# A nanobody against a PqqD family protein

A glutamate stood out from a helix on the target, a PqqD family protein from an Elusimicrobiota bacterium. Beside it ran an exposed strand edge carrying a histidine, arginines and leucines. The starting binder, a 116-residue nanobody, was modelled across both features.

Target sequence: MIYNQGMGYKPKKGLAHREIDGSVYIVDAAGSRLHRLNGTGSFIWKNLASGKTPGSIAAALRKEFEVSGEEASADTEDFIRELEKAGLVEEK

Starting nanobody: EVKLVESGGGLVQPGGSLRLSCAASGSISYFFKMGWYRQTPGKQRDLVADISRSLMTSYGDSVKGRFTISRDNTKNTVYLQMNSLKPEDTAVYYCYGVDDDDNEYWGQGTQVTVSS

Computed backbone of the complex, before any changes:
Amino acid sequence: MIYNQGMGYKPKKGLAHREIDGSVYIVDAAGSRLHRLNGTGSFIWKNLASGKTPGSIAAALRKEFEVSGEEASADTEDFIRELEKAGLVEEK
Amino acid sequence: EVKLVESGGGLVQPGGSLRLSCAASGSISYFFKMGWYRQTPGKQRDLVADISRSLMTSYGDSVKGRFTISRDNTKNTVYLQMNSLKPEDTAVYYCYGVDDDDNEYWGQGTQVTVSS
Repeated sequence: MIYNQGMGYKPKKGLAHREIDGSVYIVDAAGSRLHRLNGTGSFIWKNLASGKTPGSIAAALRKEFEVSGEEASADTEDFIRELEKAGLVEEK
Repeated sequence: EVKLVESGGGLVQPGGSLRLSCAASGSISYFFKMGWYRQTPGKQRDLVADISRSLMTSYGDSVKGRFTISRDNTKNTVYLQMNSLKPEDTAVYYCYGVDDDDNEYWGQGTQVTVSS
């Protein structure tokens, strides 16, 4: 089960990240890259960084952005997959 | 198979600006990620910038703060706005896309030359 909402992901150890004007920026020194997240992505990232599960994040996304439960779950799962492919998160 | 076509390259003076476009022959939602690499003779292609389906943008260290990547789903086009251009930015710029199966798609490249 690739997108288990009860299992977690966390930011990869050693990444520097900060929020500037509502956008999260992630410095990926190993890849010599700077990543910039939009508002939705920044919300998801901050919740991952605080230890929340994908299911909890999707529930919070529904309230914060007034989207459907299905849309919130899909957006959360898709974004976590993007973060994993970019090497920015790891499984707990 | 989806094709990628670059445009907007050319000759510009240092400090100038160019806007590159990459038009896809199908929906750009097909790609998990789209963006730009550049290559100078004798070197490997280097990441310039990319943008994901979820609008996460990534920039190589040498261009951050000067280049901006964006997408327009209605035109199936990804743009690279290049400001404050330097001679070191001279290269062939390749549009690329990556689908959900990690297949890579590349354009044929457009020359950008920054020279006084």

All structures and outcomes here came from prediction, and none was confirmed by experiment. Residues are numbered sequentially along each chain, without an antibody numbering scheme.

The glutamate was the target's Glu82, which accepted hydrogen bonds from Ser52 and Ser54 in the nanobody's CDR2. Further along, the backbones of binder residues Thr57, Tyr59 and Asp61 paired with those of the target's Arg36, Leu34 and Ser32. Each variant was made from, and compared with, the best design so far, called the incumbent.

## Phe32 to Glu, Met56 to Tyr and Tyr59 to Ile

Predicted binding after swapping Phe32 to Glu, Met56 to Tyr and Tyr59 to Ile was much weaker. Phe32, in CDR1, had rested against the target's Glu82 and Lys85. In CDR2, Met56 had touched the target's Leu37, and Tyr59 had paired with its Leu34. The variant could not be placed reliably, so no single swap could be blamed.

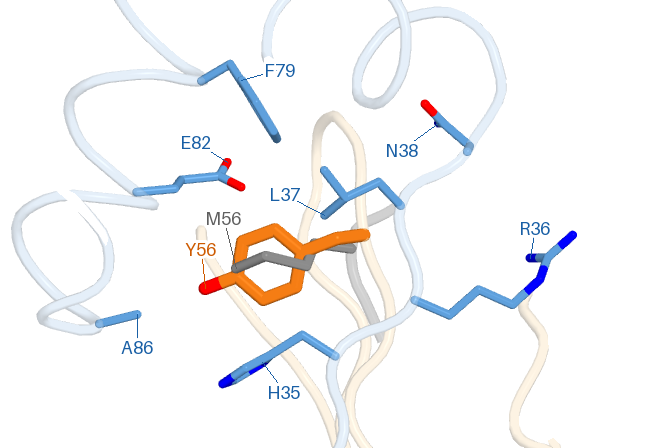
Met56 to Tyr near the target's Leu37, Phe79 and Glu82, with the old side chain gray, the new one orange and target residues blue. Each close-up shows one of several predicted models, with close polar atoms joined by dashes; the text goes by what most predictions agree on, which may be fewer bonds.

## Met56 to Leu

Judged against the incumbent, the Met56 to Leu variant's predicted hold was looser. Methionine had lain against the target's Leu37, and leucine gave no trustworthy pose. Both are hydrophobic, so shape was the likelier issue: a flexible, unbranched chain may fit where a forked one cannot.

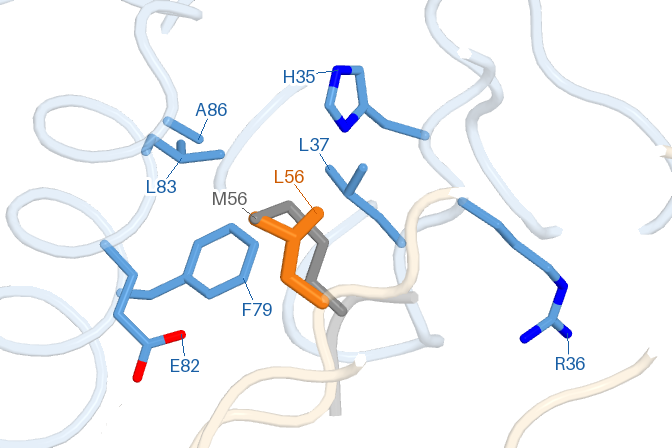
Met56 to Leu among the target's Leu37, Phe79, Glu82 and Leu83.

## Ser52 to Asn

With Ser52 swapped to Asn in CDR2, predicted binding was far weaker than for the incumbent. The serine hydroxyl had bonded to the target's Glu82, and the variant found no dependable placement. Asparagine can also donate hydrogen bonds, but its longer amide perhaps had the wrong reach.

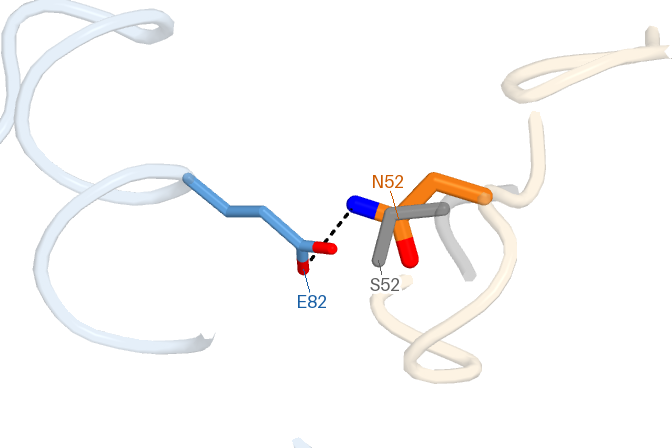
Ser52 to Asn beside the target's Glu82.

## Asp102 to Asn

Carrying Asp102 to Asn in CDR3, the binder was expected to attach about as firmly as before. Aspartate had formed a salt bridge with the target's Lys85, which the neutral asparagine only grazed. That bridge apparently contributed little, as is common for ion pairs exposed to water. The incumbent kept Asp102.

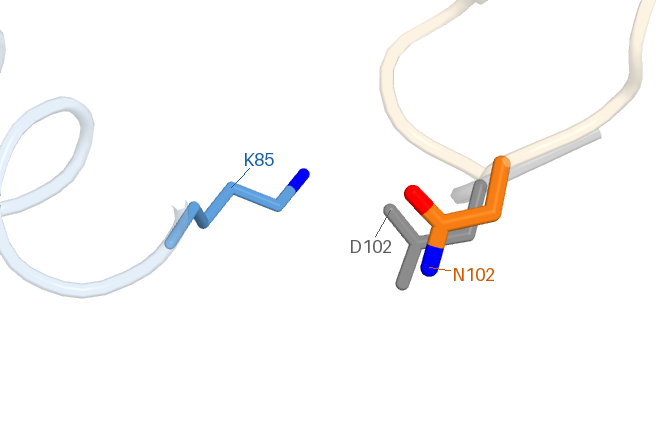
Asp102 to Asn beside the target's Lys85.

## Ser52 to Thr

Predicted binding after swapping Ser52 to Thr was stronger. Threonine kept the hydrogen bond to the target's Glu82 and also nestled against that residue, plausibly because it adds a methyl group without moving the hydroxyl farther out. Elsewhere, the binder's Met56 gained contact with Glu82, and its Asp100 made a salt bridge and a backbone hydrogen bond with the target's Arg81. This variant became the incumbent.

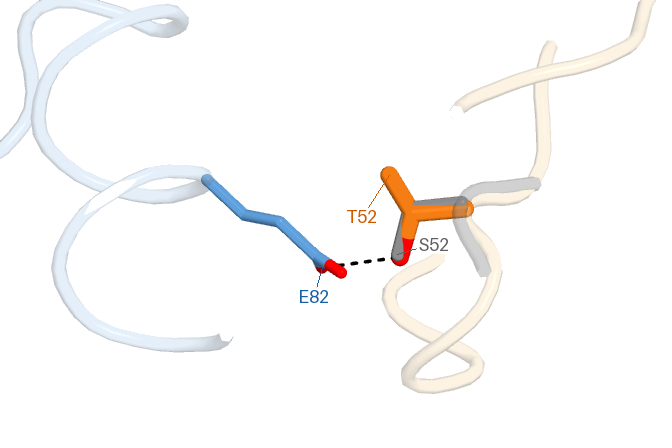
Ser52 to Thr beside the target's Glu82.

## Ser58 to Ala

Against the new incumbent, the Ser58 to Ala variant's modelled hold was looser. This CDR2 serine had hydrogen-bonded to the target's His35. Alanine still touched the histidine but had no hydroxyl to offer, and a new contact between the binder's Met56 and the target's Leu83 evidently did not compensate.

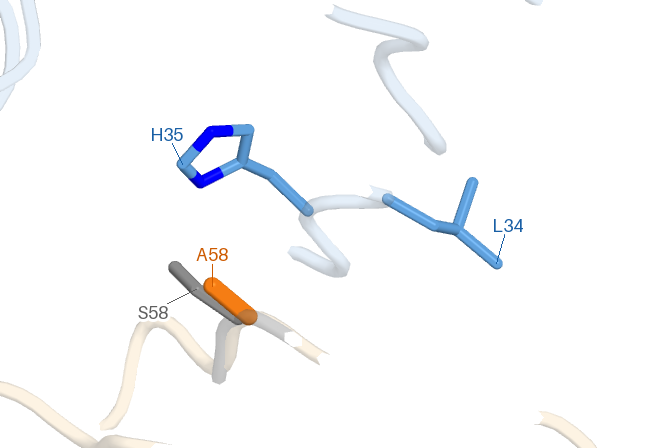
Ser58 to Ala near the target's Leu34 and His35.

## Phe32 to Ala, Ser54 to Gly and Thr57 to Glu

With Phe32 swapped to Ala, Ser54 to Gly and Thr57 to Glu, predicted binding was stronger than for the incumbent. Ala32 gave up the phenylalanine's contacts with the target's Glu82 and Lys85. Gly54 kept the backbone hydrogen bond to Glu82 but lost the side-chain one, and the binder's Asp100 let go of the target's Arg81.

Glu57, meanwhile, preserved the backbone pairing with the target's Arg36, lay along its side chain and formed a salt bridge with it. That was an appealing explanation, but this variant could not separate the swaps. All three were carried forward.

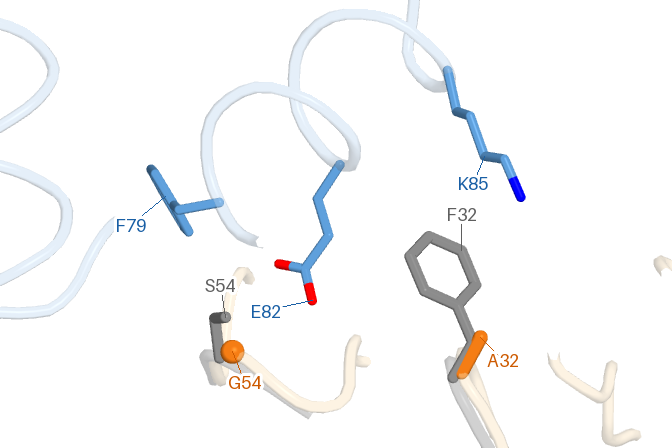
Ser54 to Gly and Phe32 to Ala near the target's Phe79, Glu82 and Lys85.

## Glu57 to Ser

Carrying Glu57 to Ser, the binder was predicted to attach much less firmly. The backbone pairing with the target's Arg36 survived, but the short, neutral serine lost both the salt bridge and the side-chain packing. The binder's Leu55 picked up a contact with the target's Asn38, apparently a poor trade.

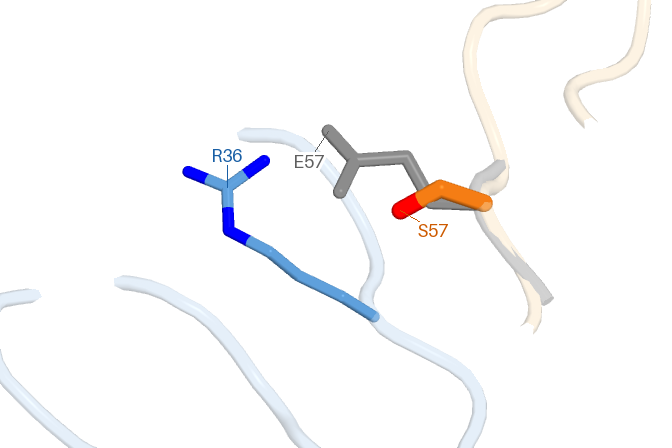
Glu57 to Ser opposite the target's Arg36.

## Ser58 to Thr

Predicted binding after swapping Ser58 to Thr was essentially unchanged. Threonine maintained the hydrogen bond to the target's His35 and added packing against His35 and the target's Arg33. Taken with the alanine result, this suggested that the hydroxyl mattered more than extra surface. Ser58 stayed.

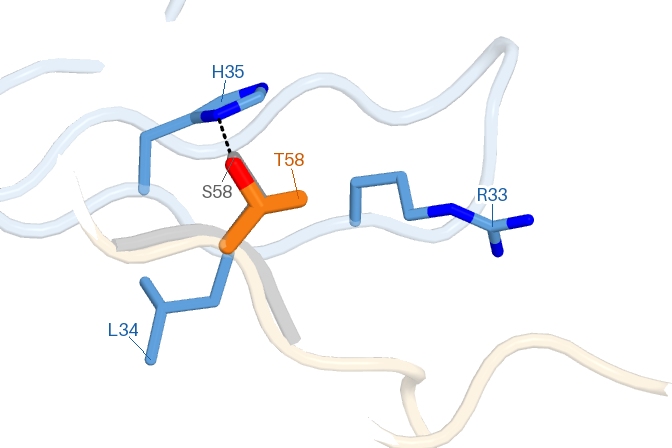
Ser58 to Thr near the target's Arg33, Leu34 and His35.

## Glu57 to Val

Judged against the incumbent, the Glu57 to Val variant's computed hold was looser. Valine kept the backbone pairing and side-chain contact with the target's Arg36, but could not form the salt bridge. The loop also changed partners: the binder's Thr52, Gly54 and Met56 lost contacts with the target's Glu82, while Gly54 and Leu55 bonded to its Asn38 and Leu55 touched its Thr40. Both the missing charge and the rearrangement may have contributed.

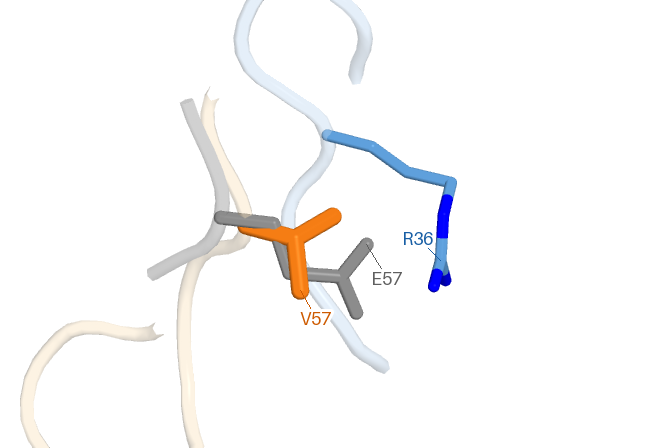
Glu57 to Val opposite the target's Arg36.

## Thr52 to Asn, Met56 to Phe and Glu57 to Thr

With Thr52 swapped to Asn, Met56 to Phe and Glu57 to Thr, predicted binding was far weaker than for the incumbent. No reliable complex emerged. The swaps removed a hydroxyl that had bonded to the target's Glu82, a methionine lodged among its Leu37, Phe79 and Glu82, and the charge facing its Arg36. Any of these could have been responsible.

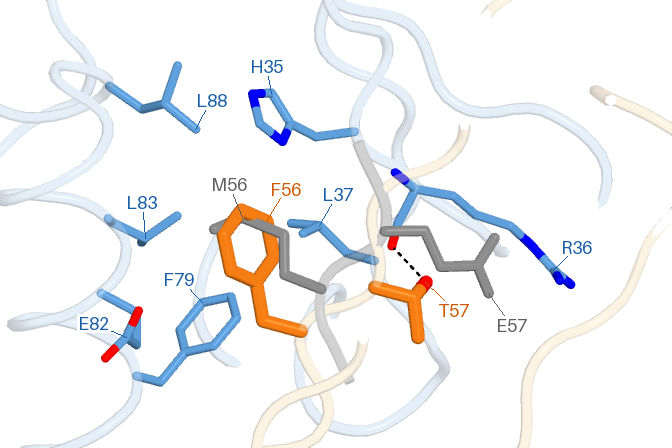
Met56 to Phe and Glu57 to Thr near the target's Arg36, Leu37, Phe79 and Glu82.

## Arg53 to Phe, Glu57 to Leu and Tyr59 to Asp

Carrying Arg53 to Phe, Glu57 to Leu and Tyr59 to Asp, the binder was expected to attach much less firmly. Where Arg53 in CDR2 had only brushed the target's Glu82, phenylalanine lay against its Asp78, Phe79 and Glu82. Leu57 and Asp59 kept their backbone pairing, but Leu57 lost the salt bridge and packing with the target's Arg36.

The pose shifted, and the binder's Thr52, Gly54 and Met56 lost contacts with Glu82. Gly54, Leu55 and Met56 instead reached the target's Asn38, Phe79 and His35, respectively. These largely nonpolar gains did not seem to offset the polar losses.

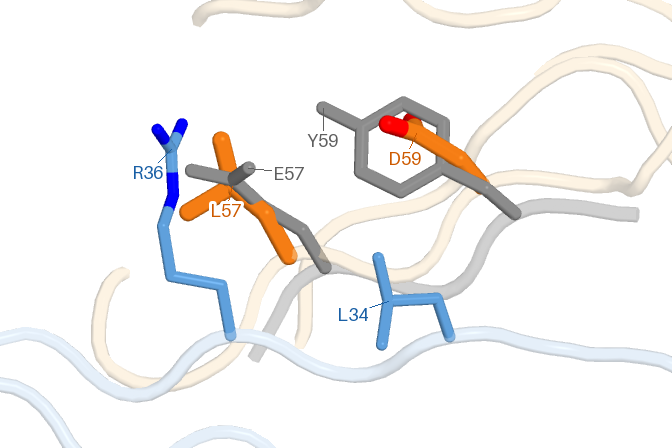
Glu57 to Leu and Tyr59 to Asp opposite the target's Arg36 and Leu34.

## Gly54 to Lys, Glu57 to Arg and Ser58 to Lys

Predicted binding after swapping Gly54 to Lys, Glu57 to Arg and Ser58 to Lys was much weaker. The original residues had bonded to the target's Glu82, Arg36 and His35, respectively, and the variant could not be docked with any certainty. Repulsion from the target's Arg33 and Arg36 was plausible, as was crowding, but the swaps could not be judged individually.

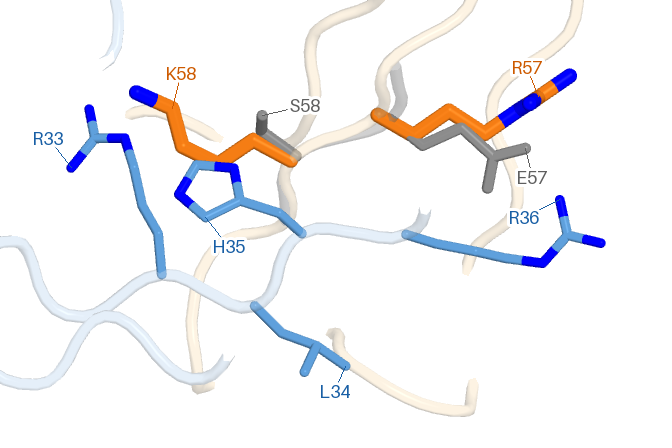
Glu57 to Arg and Ser58 to Lys, laid onto the incumbent's pose, near the target's Arg33, His35 and Arg36.

## Gly54 to Ser

Against the incumbent, the Gly54 to Ser variant's predicted hold was firmer. Serine kept the backbone hydrogen bond to the target's Glu82 and restored the side-chain one, the likely source of the gain. This suggested that the earlier triple swap had improved despite its glycine, through Ala32, Glu57 or both. The variant became the incumbent.

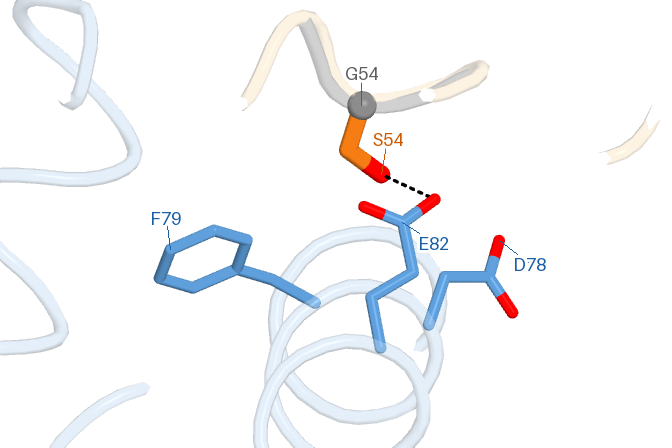
Gly54 to Ser near the target's Asp78, Phe79 and Glu82.

## Glu57 to Lys

With Glu57 swapped to Lys, predicted binding was far weaker than for the incumbent. No credible pose remained. Reversing the charge removed the salt bridge to the target's Arg36 and presumably put repulsion in its place.

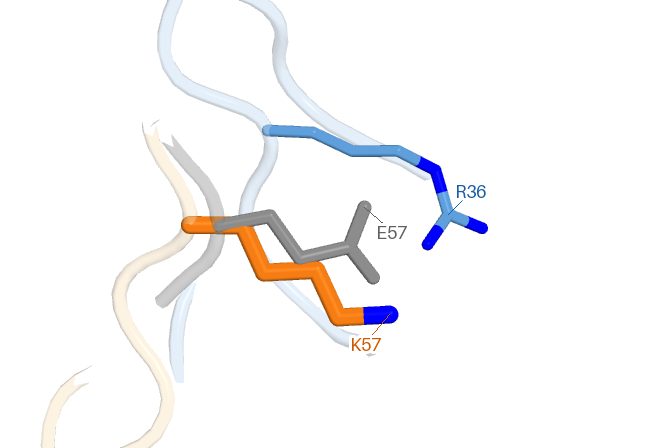
Glu57 to Lys, laid onto the incumbent's pose, opposite the target's Arg36.

## Glu57 to Gln, Ser58 to Ala and Tyr59 to Gln

Carrying Glu57 to Gln, Ser58 to Ala and Tyr59 to Gln, the binder was predicted to attach much less firmly. Gln57 retained only the backbone pairing with the target's Arg36, and Ala58 touched its His35 without a hydrogen bond. Gln59 kept its pairing with the target's Leu34 and added packing there, while the binder's Met56 reached the target's Leu83. The lost polar bonds probably outweighed these additions, though their shares were unresolved.

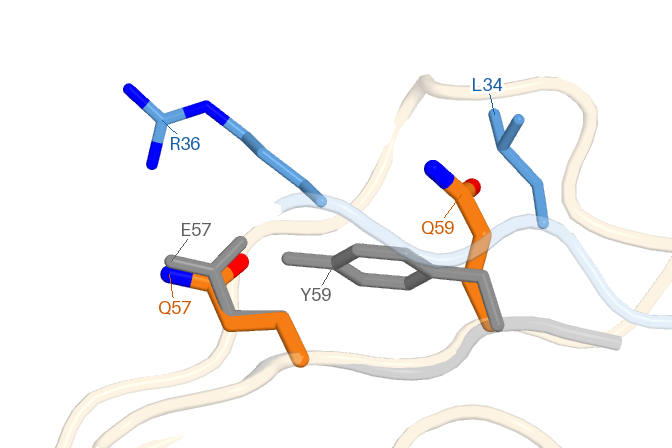
Glu57 to Gln and Tyr59 to Gln opposite the target's Arg36 and Leu34.

## Ser58 to His

Predicted binding after swapping Ser58 to His was much weaker. Serine had bonded to the target's His35, and the variant yielded no dependable pose. An imidazole can form hydrogen bonds too, but it may have been too bulky for a spot that accepted serine and threonine.

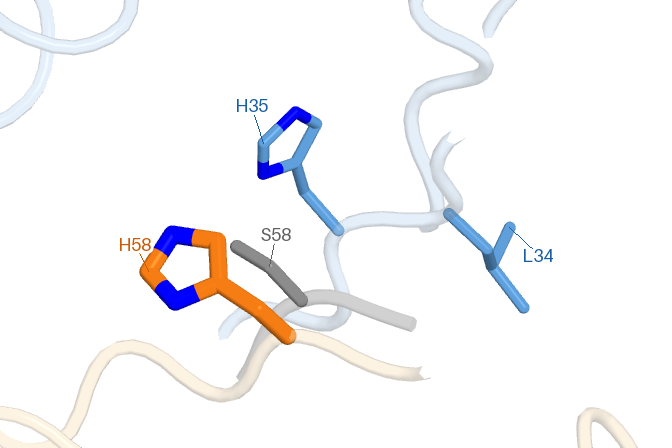
Ser58 to His near the target's Leu34 and His35.

## What this target wants from a binder

The best design was the incumbent left by Gly54 to Ser. It differed from the start by Phe32 to Ala, Ser52 to Thr and Thr57 to Glu, and had a confidently modelled interface with far stronger predicted binding.

Final nanobody: EVKLVESGGGLVQPGGSLRLSCAASGSISYFAKMGWYRQTPGKQRDLVADITRSLMESYGDSVKGRFTISRDNTKNTVYLQMNSLKPEDTAVYYCYGVDDDDNEYWGQGTQVTVSS

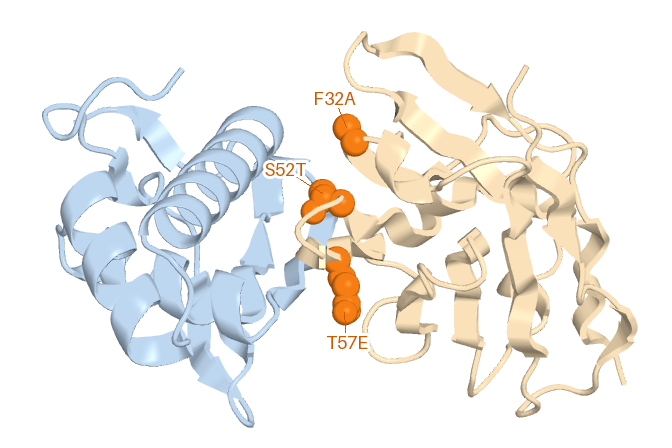
The whole final complex, with the target pale blue, the binder pale orange and the side chains that differ from the start as orange spheres.

The predictions favored an interface carried by CDR2 and the framework just beyond it. Binder positions 57, 59 and 61 paired with the target's strand edge, while the framework's Leu47 and Lys64 rested against the target's Arg33 and Leu34. The binder's Phe32 and the charge of its Asp102 appeared dispensable.

Among side chains, the models preferred small hydroxyl residues facing the target's Glu82, with threonine at binder position 52 and serine at 54. They favored methionine at 56 against the target's Leu37 and Phe79, glutamate at 57 opposite its Arg36, and serine or threonine at 58 for its His35.

The predictions argued against asparagine at 52, leucine at 56, a neutral or positive replacement for Glu57, and either losing the hydroxyl or adding a ring at 58. New nonpolar contacts were not favored when they came at the expense of the bonds to the target's Glu82, Arg36 and His35.